The target is a DUF1127 domain-containing protein from Rhodobacterales.

Target sequence: MAQVINFPSATTTSGFGHGLFSAIARAVADYRLFLRTLTELRALNDRELRDLGISRYSIREIAYDSVYGR

Starting antibody Fv, numbered sequentially along each chain: VH: QVQLKQSGPGLVQPGGSLSITCTVSGFSLANFNVHWVRQSPGKGLEWLGVIFKDGDSRYNTPFTSRLSINKDNSKSQVFFKMNSLQSNDTAIYYCARVAGKNSILIAYWGQGTLVTVSA VL: DIQMTQSPVILSVSPGERVSFSCRASQSFEPFLHWYQQRTNGSPRLLIKYINQPMSGIPSRFSGSGSGTDFTLSINSVESEDIADYYCQQVTPGTRTFGAGTKLELK

Co-folded model of the target and the binder:
């Protein structure tokens, strides 16, 4: 079964206030995801980090890159 | 240029053993983890395990009793061995390197080795 | 155990159309969700890392999105070279779980 899905276009409101609120909302969501990722990785023991292939000393860099590296 | 080249296809009898050699070039096995993934009609892509740059190995739980991954850094070879194969182990087996020395991302793949288990 | 559900099984579209591939995880482990492309007779190719970050050299028509347990790969104008199977993967400590894949084909 084939399906064409039309995503809702991300319509950027030209008004200063809507654009600013949307940018703030995205920044807050990204920061919360970064903090959650950082916390979850720091809670892993050395074996779990090794299973992921992550050094404990690289956790902040990995968390940052995984959220902001685009 | 990063390359992973795998030994050729295999025909295995039920209960038999599988050995695949993954020969790498363009990087040192001492610096990068290498993963193994298989692809079958029944289960699709399935992660099998990893050999870490320091030589330690980890295996996906269903395979711990019959899978062994080893390497020889000086020969640039990773050795995959699996025992007690059955018909549902028929698959294409891949070795693959992570994107970077500290990366979790599987990015450079071998050409695959078709393994057929038939009665 | 993590289960990854991809839908639909097959997408059949005309060139130039926008398409999306759905991936649902049974448990959340953001942002360790990646997308792979596999062309006929080819090895898997890492396409999108960490939900929404295209790998170097991936055309701009590919994008990823999602959060929690629901993730989407999108192609905004399908080209013939995009005919392939598409897989999502979630990485967790101790394992990596792939979805069953979605086949993209052209009408």
């Amino acid at each position: 079964m084939a399906q064409v899905i039309n995503f809702p276009s991300a319509t950027t409101t030209s008004g200063f206030g809507h654009g600013l609120f949307s940018a703030i909302a995205r920044a807050v969501a990204d920061y919360r995801l970064f903090l959650r990722t950082l916390t979850e990785l720091r809670a892993l023991n050395d074996r779990e980090l090794r299973d992921l292939g992550i050094s404990r000393y690289s956790i902040r860099e990995i968390a940052y890159d995984s959220v902001y590296g685009r | 240029q990063v390359q992973l080249k795998q030994s050729g296809p295999g025909l295995v009898q039920p209960g038999g053993s599988l050995s695949i050699t993954c020969t790498v070039s363009g990087f040192s096995l001492a610096n990068f983890n290498v993963h193994w993934v298989r692809q079958s009609p029944g289960k699709g892509l399935e992660w099998l395990g990893v050999i870490f740059k320091d030589g330690d190995s980890r295996y996906n739980t269903p395979f711990t009793s019959r899978l062994s991954i080893n390497k020889d850094n000086s020969k640039s070879q990773v050795f995959f061995k699996m025992n007690s194969l059955q018909s549902n182990d028929t698959a294409i087996y891949y070795c693959a390197r992570v994107a970077g020395k500290n990366s979790i991302l599987i990015a450079y793949w071998g050409q695959g080795t078709l393994v057929t288990v038939s009665a | 155990d993590i289960q990854m559900t991809q839908s639909p099984v097959i997408l059949s579209v005309s060139p130039g159309e926008r398409v999306s591939f759905s991936c649902r995880a049974s448990q959340s482990f953001e942002p360790f969700l990646h997308w792979y492309q596999q062309r006929t007779n080819g090895s898997p190719r890492l396409l999108i890392k960490y939900i929404n970050q295209p790998m170097s050299g991936i055309p701009s028509r590919f994008s990823g999105s999602g959060s929690g347990t629901d993730f989407t790969l999108s192609i905004n104008s399908v080209e013939s070279e995009d005919i392939a199977d598409y897989y999502c993967q979630q990485v967790t400590p101790g394992t990596r779980t792939f979805g069953a894949g979605t086949k993209l084909e052209l009408k």

Every structure and binding outcome here comes from computation, and none has been measured.

## Variant 1: Light 31 and 92

Does light P31→V + T92→S weaken binding?

Prediction: No, binding looks unaffected.

In CDR-L1, P31 rests against target T37 and S66, while valine finds no lasting partner. Position 92, in CDR-L3, only grazes target L52 either way. The pose shifts, trading other CDR-L1 packing for heavy-chain contacts with target G53 and S58, which may even things out. The starting design remains the incumbent, the best so far.

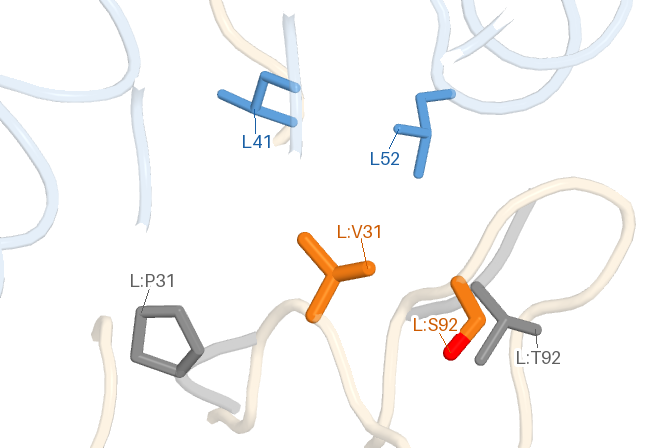
Light P31→V + T92→S near target L41 and L52, with the old binder laid onto the new pose, old side chains gray, new ones orange and target residues blue. Each close-up shows one of several predicted models, with close polar atoms joined by dashes; the discussion ignores those that don't recur across predictions.

## Variant 2: Heavy 56 and light 32

Would heavy D56→F + light F32→Y be expected to raise or lower binding?

Prediction: Lower it, most likely.

Heavy D56, in CDR-H2, forms a salt bridge with target R50 that phenylalanine cannot make. Light F32 sits against target T37, L41 and I62, a largely greasy patch that may not welcome tyrosine's hydroxyl. The variant has no reliable pose, so either swap could be responsible. Neither is kept.

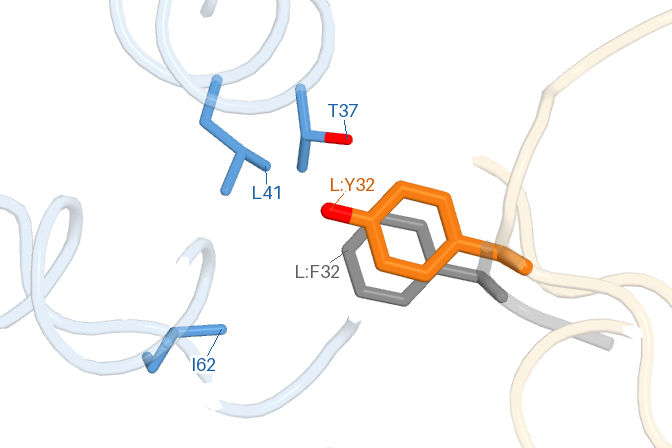
Light F32→Y beside target T37, L41 and I62.

## Variant 3: Light 30 and 94

Does binding survive light E30→D + G94→T intact?

Prediction: No, it weakens.

Light E30 lies against target L33 and pairs with target R36. Aspartate keeps the charge but has less reach. Light G94 just brushes target D51, and threonine would restrict the backbone of CDR-L3 there. With no dependable structure, both explanations are guesses. The incumbent stays.

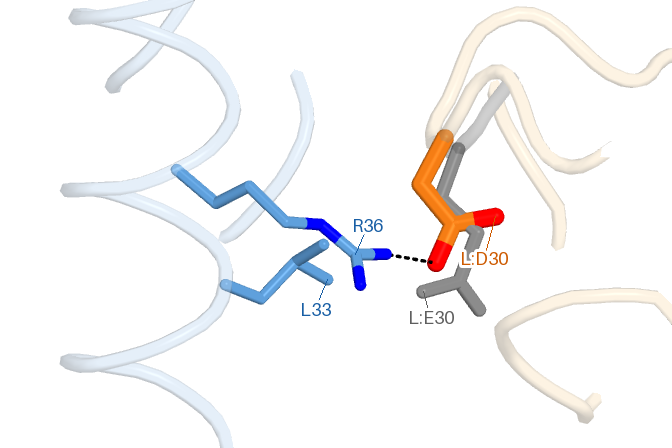
Light E30→D beside target L33 and R36.

## Variant 4: Light 92 and 93

Can light T92→A + P93→S be regarded as beneficial for engaging the target?

Prediction: No, it is detrimental.

Light T92 hardly meets the target, but P93 nestles against target L44, E48 and L52. Serine gives up both the nonpolar ring and its hold on the loop's shape. That is a plausible cost, though the variant yields no trustworthy pose and the swaps cannot be separated. Both are dropped.

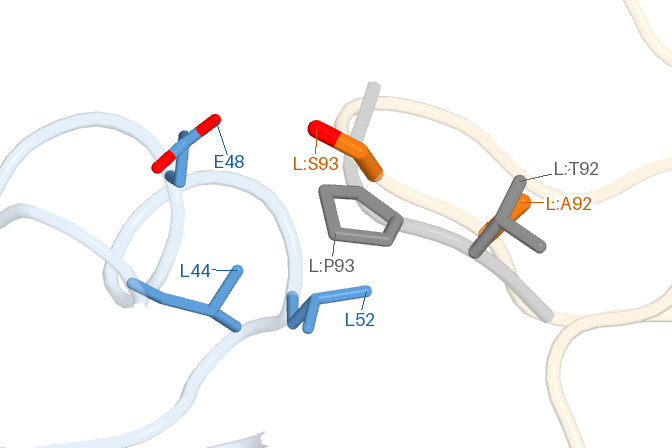
Light T92→A + P93→S near target L44, E48 and L52.

## Variant 5: Heavy 58 and 101

Does heavy R58→K + K101→R weaken binding?

Prediction: No, it strengthens it greatly.

Heavy R58, in CDR-H2, forms a salt bridge with target D51 but also sits near the positive charges of target R47 and R50. Lysine keeps the bridge and the packing without that close approach, which probably eases repulsion.

In CDR-H3, K101 has no steady partner, whereas arginine grazes target G53. Neighbouring heavy N102 gains a hydrogen bond to the backbone of target S55. The swaps share the credit, and both enter the new incumbent.

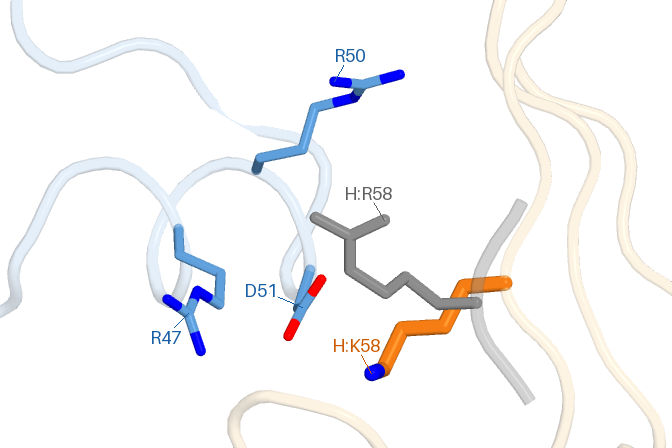
Heavy R58→K among target R47, R50 and D51.

## Variant 6: Light 53 and 92

Relative to the incumbent, should light Q53→Y + T92→V raise or lower binding?

Prediction: Lower it, most likely.

Light Q53, in CDR-L2, hydrogen-bonds to the backbone of target D65 and S66 and leans on target G69. Tyrosine holds none of this, suggesting that a slim, flexible amide fits better. Light V92 skims target L52 as threonine does. Heavy F52 gains packing on target G53, but heavy N102 loses its backbone bond. The pair is discarded.

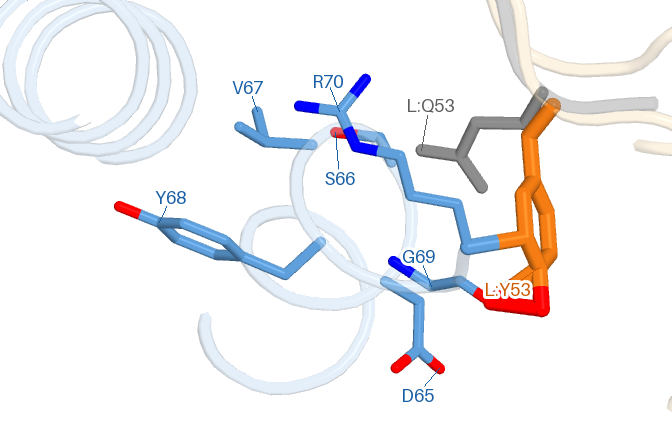
Light Q53→Y beside target D65 through R70.

## Variant 7: Light 31 and 32

Does binding come through light P31→F + F32→W intact?

Prediction: No, it weakens.

Position 31 moves from target T37 and S66 to L41 and L44. Position 32 leaves target T37, keeps L41 and reaches L52, I62 and S66. The heavy chain gains contacts too, while light P93 loses target L44. The bigger rings may crowd CDR-L3, but the contacts alone do not explain the decline. The incumbent holds.

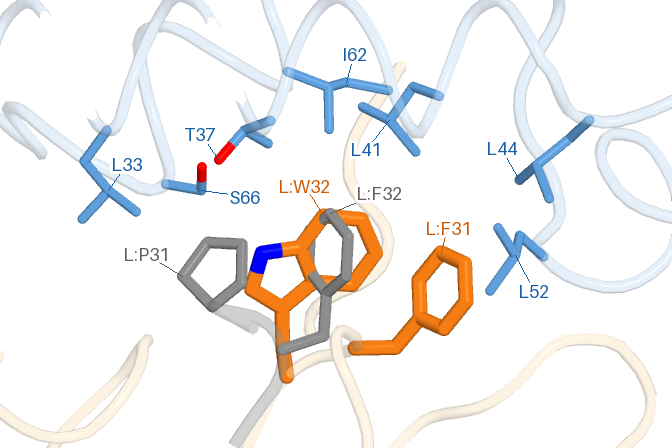
Light P31→F + F32→W among target L33, T37, L41, L44, L52, I62 and S66.

## Variant 8: Heavy 103

Is heavy S103→N beneficial for engaging the target?

Prediction: Yes, it is.

In CDR-H3, serine only skims target L52, G53 and I54. Asparagine hydrogen-bonds to the backbone of target D51 and settles against target L52, with which it also forms a backbone-to-backbone hydrogen bond. Its longer amide seems well suited to the exposed backbone where this helix gives way to a loop. Although heavy N102 lets go of target S55, this lone swap earns the gain and joins the incumbent.

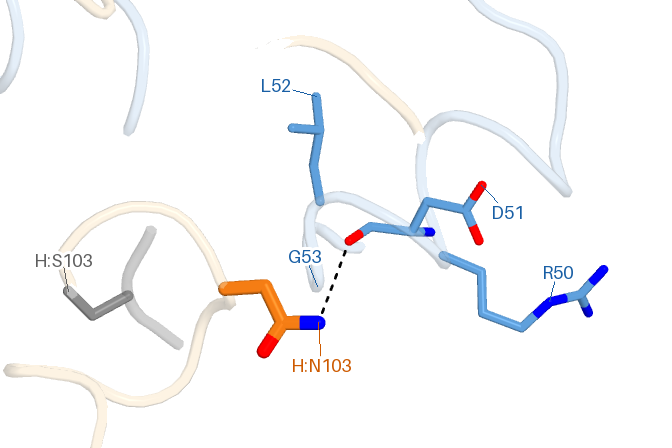
Heavy S103→N near target R50, D51, L52 and G53, with the old binder laid onto the new pose.

## Variant 9: Heavy 99

Does heavy A99→N weaken binding?

Prediction: No, binding looks unaffected.

Neither residue makes steady contact with the target from this part of CDR-H3. An amide presumably adds little without a partner in reach, and the incumbent keeps alanine.

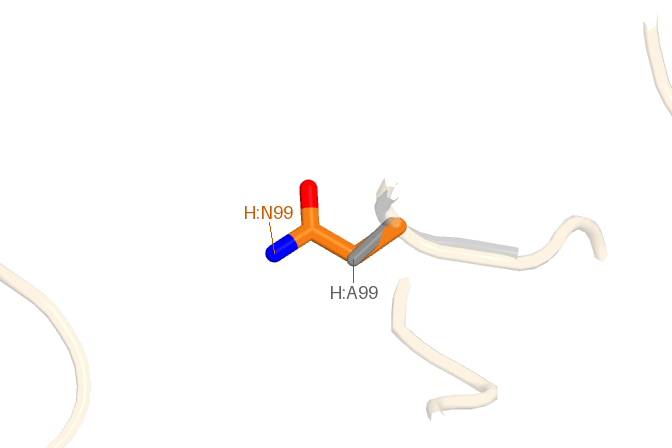
Heavy A99→N, with no target residue close enough to draw.

## Variant 10: Light 52 and 92

Would light N52→R + T92→D be expected to raise or lower binding?

Prediction: Raise it, most likely.

In CDR-L2, N52 makes only glancing contact with target R70. Arginine, long and positive, forms a salt bridge with target D30 and a hydrogen bond to the backbone of target V67. Light 92 still just brushes target L52. The new bonds offer a likely explanation, though arginine is not tested alone. Both swaps are carried forward.

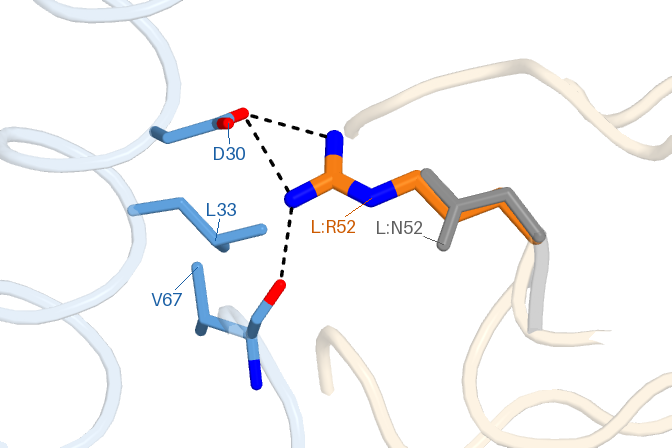
Light N52→R beside target D30, L33 and V67.

## Variant 11: Light 92

Does binding survive light D92→N intact?

Prediction: Yes, intact.

The swap removes a charge while keeping the shape, and both residues merely graze target L52. Light F32 picks up target T37 as light F29 loses target L52. The charge at 92 appears dispensable, but with nothing gained, D92 stays.

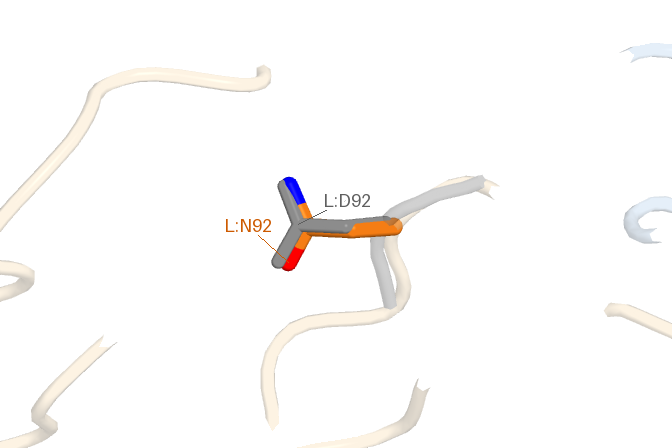
Light D92→N, with no target residue near enough to show.

## Variant 12: Heavy 104 and light 94

Can heavy I104→S + light G94→P be regarded as beneficial for binding?

Prediction: No, it is severely detrimental.

Heavy I104 makes hydrophobic contact with target I54, whereas small, polar serine only brushes target L52. In the incumbent, the backbone of light G94 hydrogen-bonds to target D51. Proline, which has no backbone NH, merely rests against it.

Heavy N103 also loses its bond to target D51, and light P93 slips off target L44 and E48. New packing of heavy F52 on target D51 apparently cannot compensate. Neither swap is kept.

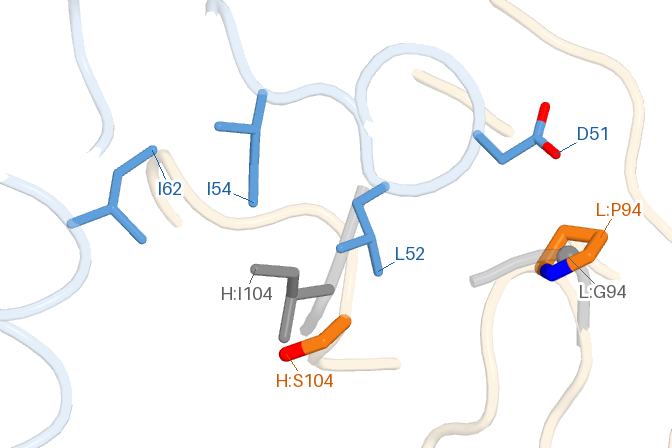
Heavy I104→S + light G94→P near target D51, L52, I54 and I62.

## Variant 13: Heavy 104 and light 32

Does heavy I104→V + light F32→S weaken binding?

Prediction: Yes, drastically.

Valine shortens the side chain that meets target I54, and serine removes the ring that covers target L41. Lost hydrophobic packing is a reasonable inference, but no convincing pose emerges to show which swap matters more. The incumbent stands.

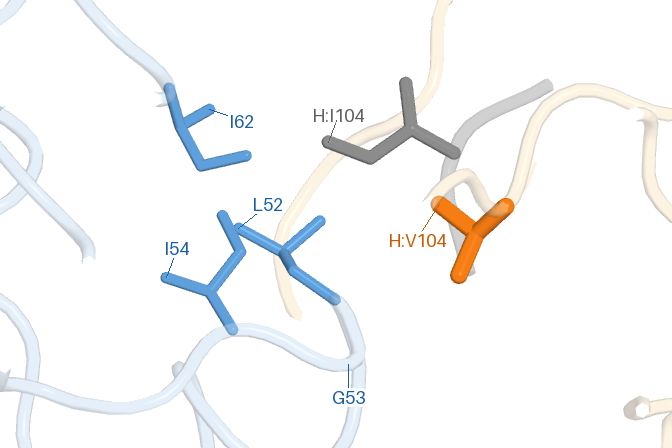
Heavy I104→V near target L52, G53, I54 and I62, with the variant laid onto the earlier design's pose.

## Variant 14: Light 52 and 92

Against the incumbent, should light R52→K + D92→W raise or lower binding?

Prediction: Neither; it would likely leave binding unchanged.

Lysine keeps the salt bridge to target D30 but drops the bond to the backbone of target V67, hinting that the charge matters more. Even tryptophan at light 92 only skims target L52. Packing reshuffles elsewhere, mostly in CDR-L1, and the incumbent retains R52 and D92.

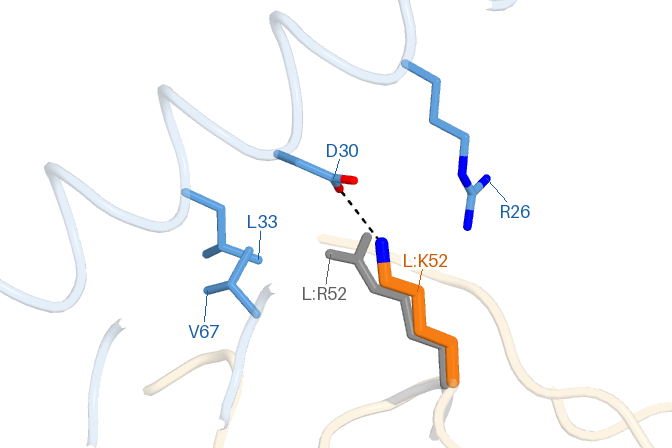
Light R52→K near target R26, D30, L33 and V67.

## Variant 15: Light 96

Does binding hold up under light R96→Y?

Prediction: Yes, it stays intact.

At this CDR-L3 position, arginine and tyrosine both hydrogen-bond to the backbone of target D51, so a donor seems to serve with or without a charge. Light G94 loses its bond to target D51, while light F32 gains target T37. R96 stays.

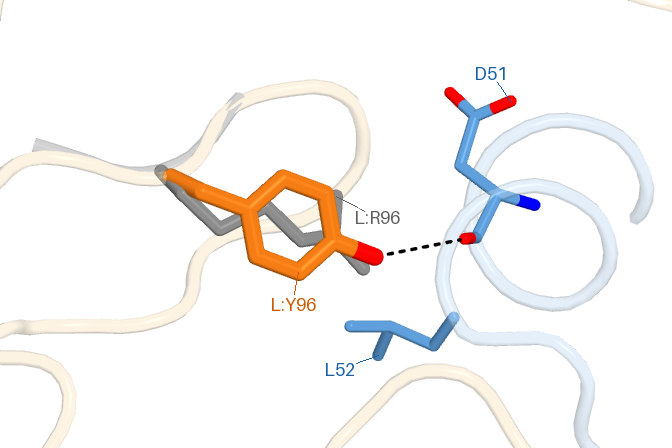
Light R96→Y beside target D51 and L52.

## Variant 16: Heavy 103 and light 52

Is heavy N103→R + light R52→N beneficial for engaging the target?

Prediction: No, it is highly detrimental.

Arginine may be too long for the spot where heavy N103 grips target D51 and L52. Returning light 52 to asparagine removes the charge that pairs with target D30. No reliable pose is found, leaving the blame unresolved, and both swaps are rejected.

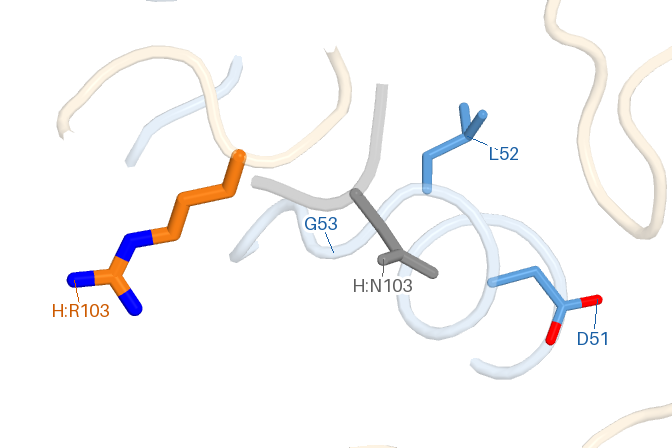
Heavy N103→R near target D51, L52 and G53, with the variant laid onto the earlier design's pose.

## What the predictions favor

The best design overall is variant 10, carrying heavy R58→K + K101→R + S103→N and light N52→R + T92→D. It is predicted to bind far better than the start, with a confidently modelled interface.

Final sequence: VH: QVQLKQSGPGLVQPGGSLSITCTVSGFSLANFNVHWVRQSPGKGLEWLGVIFKDGDSKYNTPFTSRLSINKDNSKSQVFFKMNSLQSNDTAIYYCARVAGRNNILIAYWGQGTLVTVSA VL: DIQMTQSPVILSVSPGERVSFSCRASQSFEPFLHWYQQRTNGSPRLLIKYIRQPMSGIPSRFSGSGSGTDFTLSINSVESEDIADYYCQQVDPGTRTFGAGTKLELK

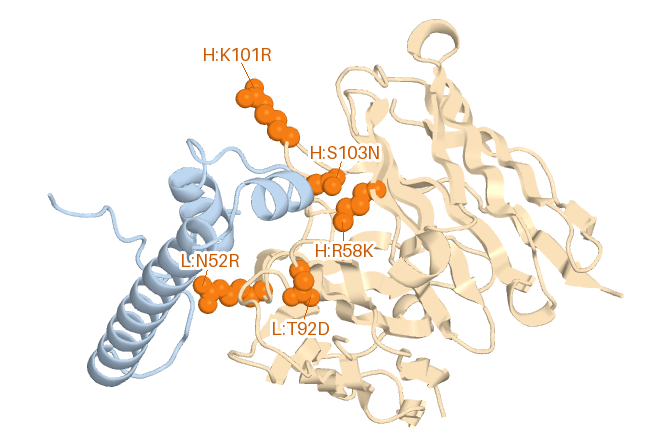
The whole final complex, with the target pale blue, the binder pale orange and side chains that differ from the start as orange spheres.

Around target R50 and D51, the predictions favor matched charges: aspartates at heavy 54 and 56, and lysine at heavy 58, adopted together with arginine at heavy 101. The backbone of target D51 and L52 suits asparagine at heavy 103, the only gain traced to a single swap. Glycine at light 94 and a hydrogen-bond donor at light 96 also engage target D51.

Hydrophobic contact comes from heavy I104 on target I54, light F32 on target L41, and light P93 on target L44 and L52. Elsewhere, the models favor glutamate at light 30 for target R36, arginine or lysine at light 52 for target D30, and glutamine at light 53 for the backbone around target S66. Light 92 looks permissive, and heavy 99 takes asparagine without effect.

The changes to avoid all come from paired swaps, so each is a caution rather than a rule. They include shrinking heavy I104, replacing light F32, P93 or G94, shortening light E30, putting arginine at heavy 103, and placing aromatic rings at heavy 56, light 31 or light 53. On this target, the predictions favor well-placed charges and backbone hydrogen bonds over added bulk.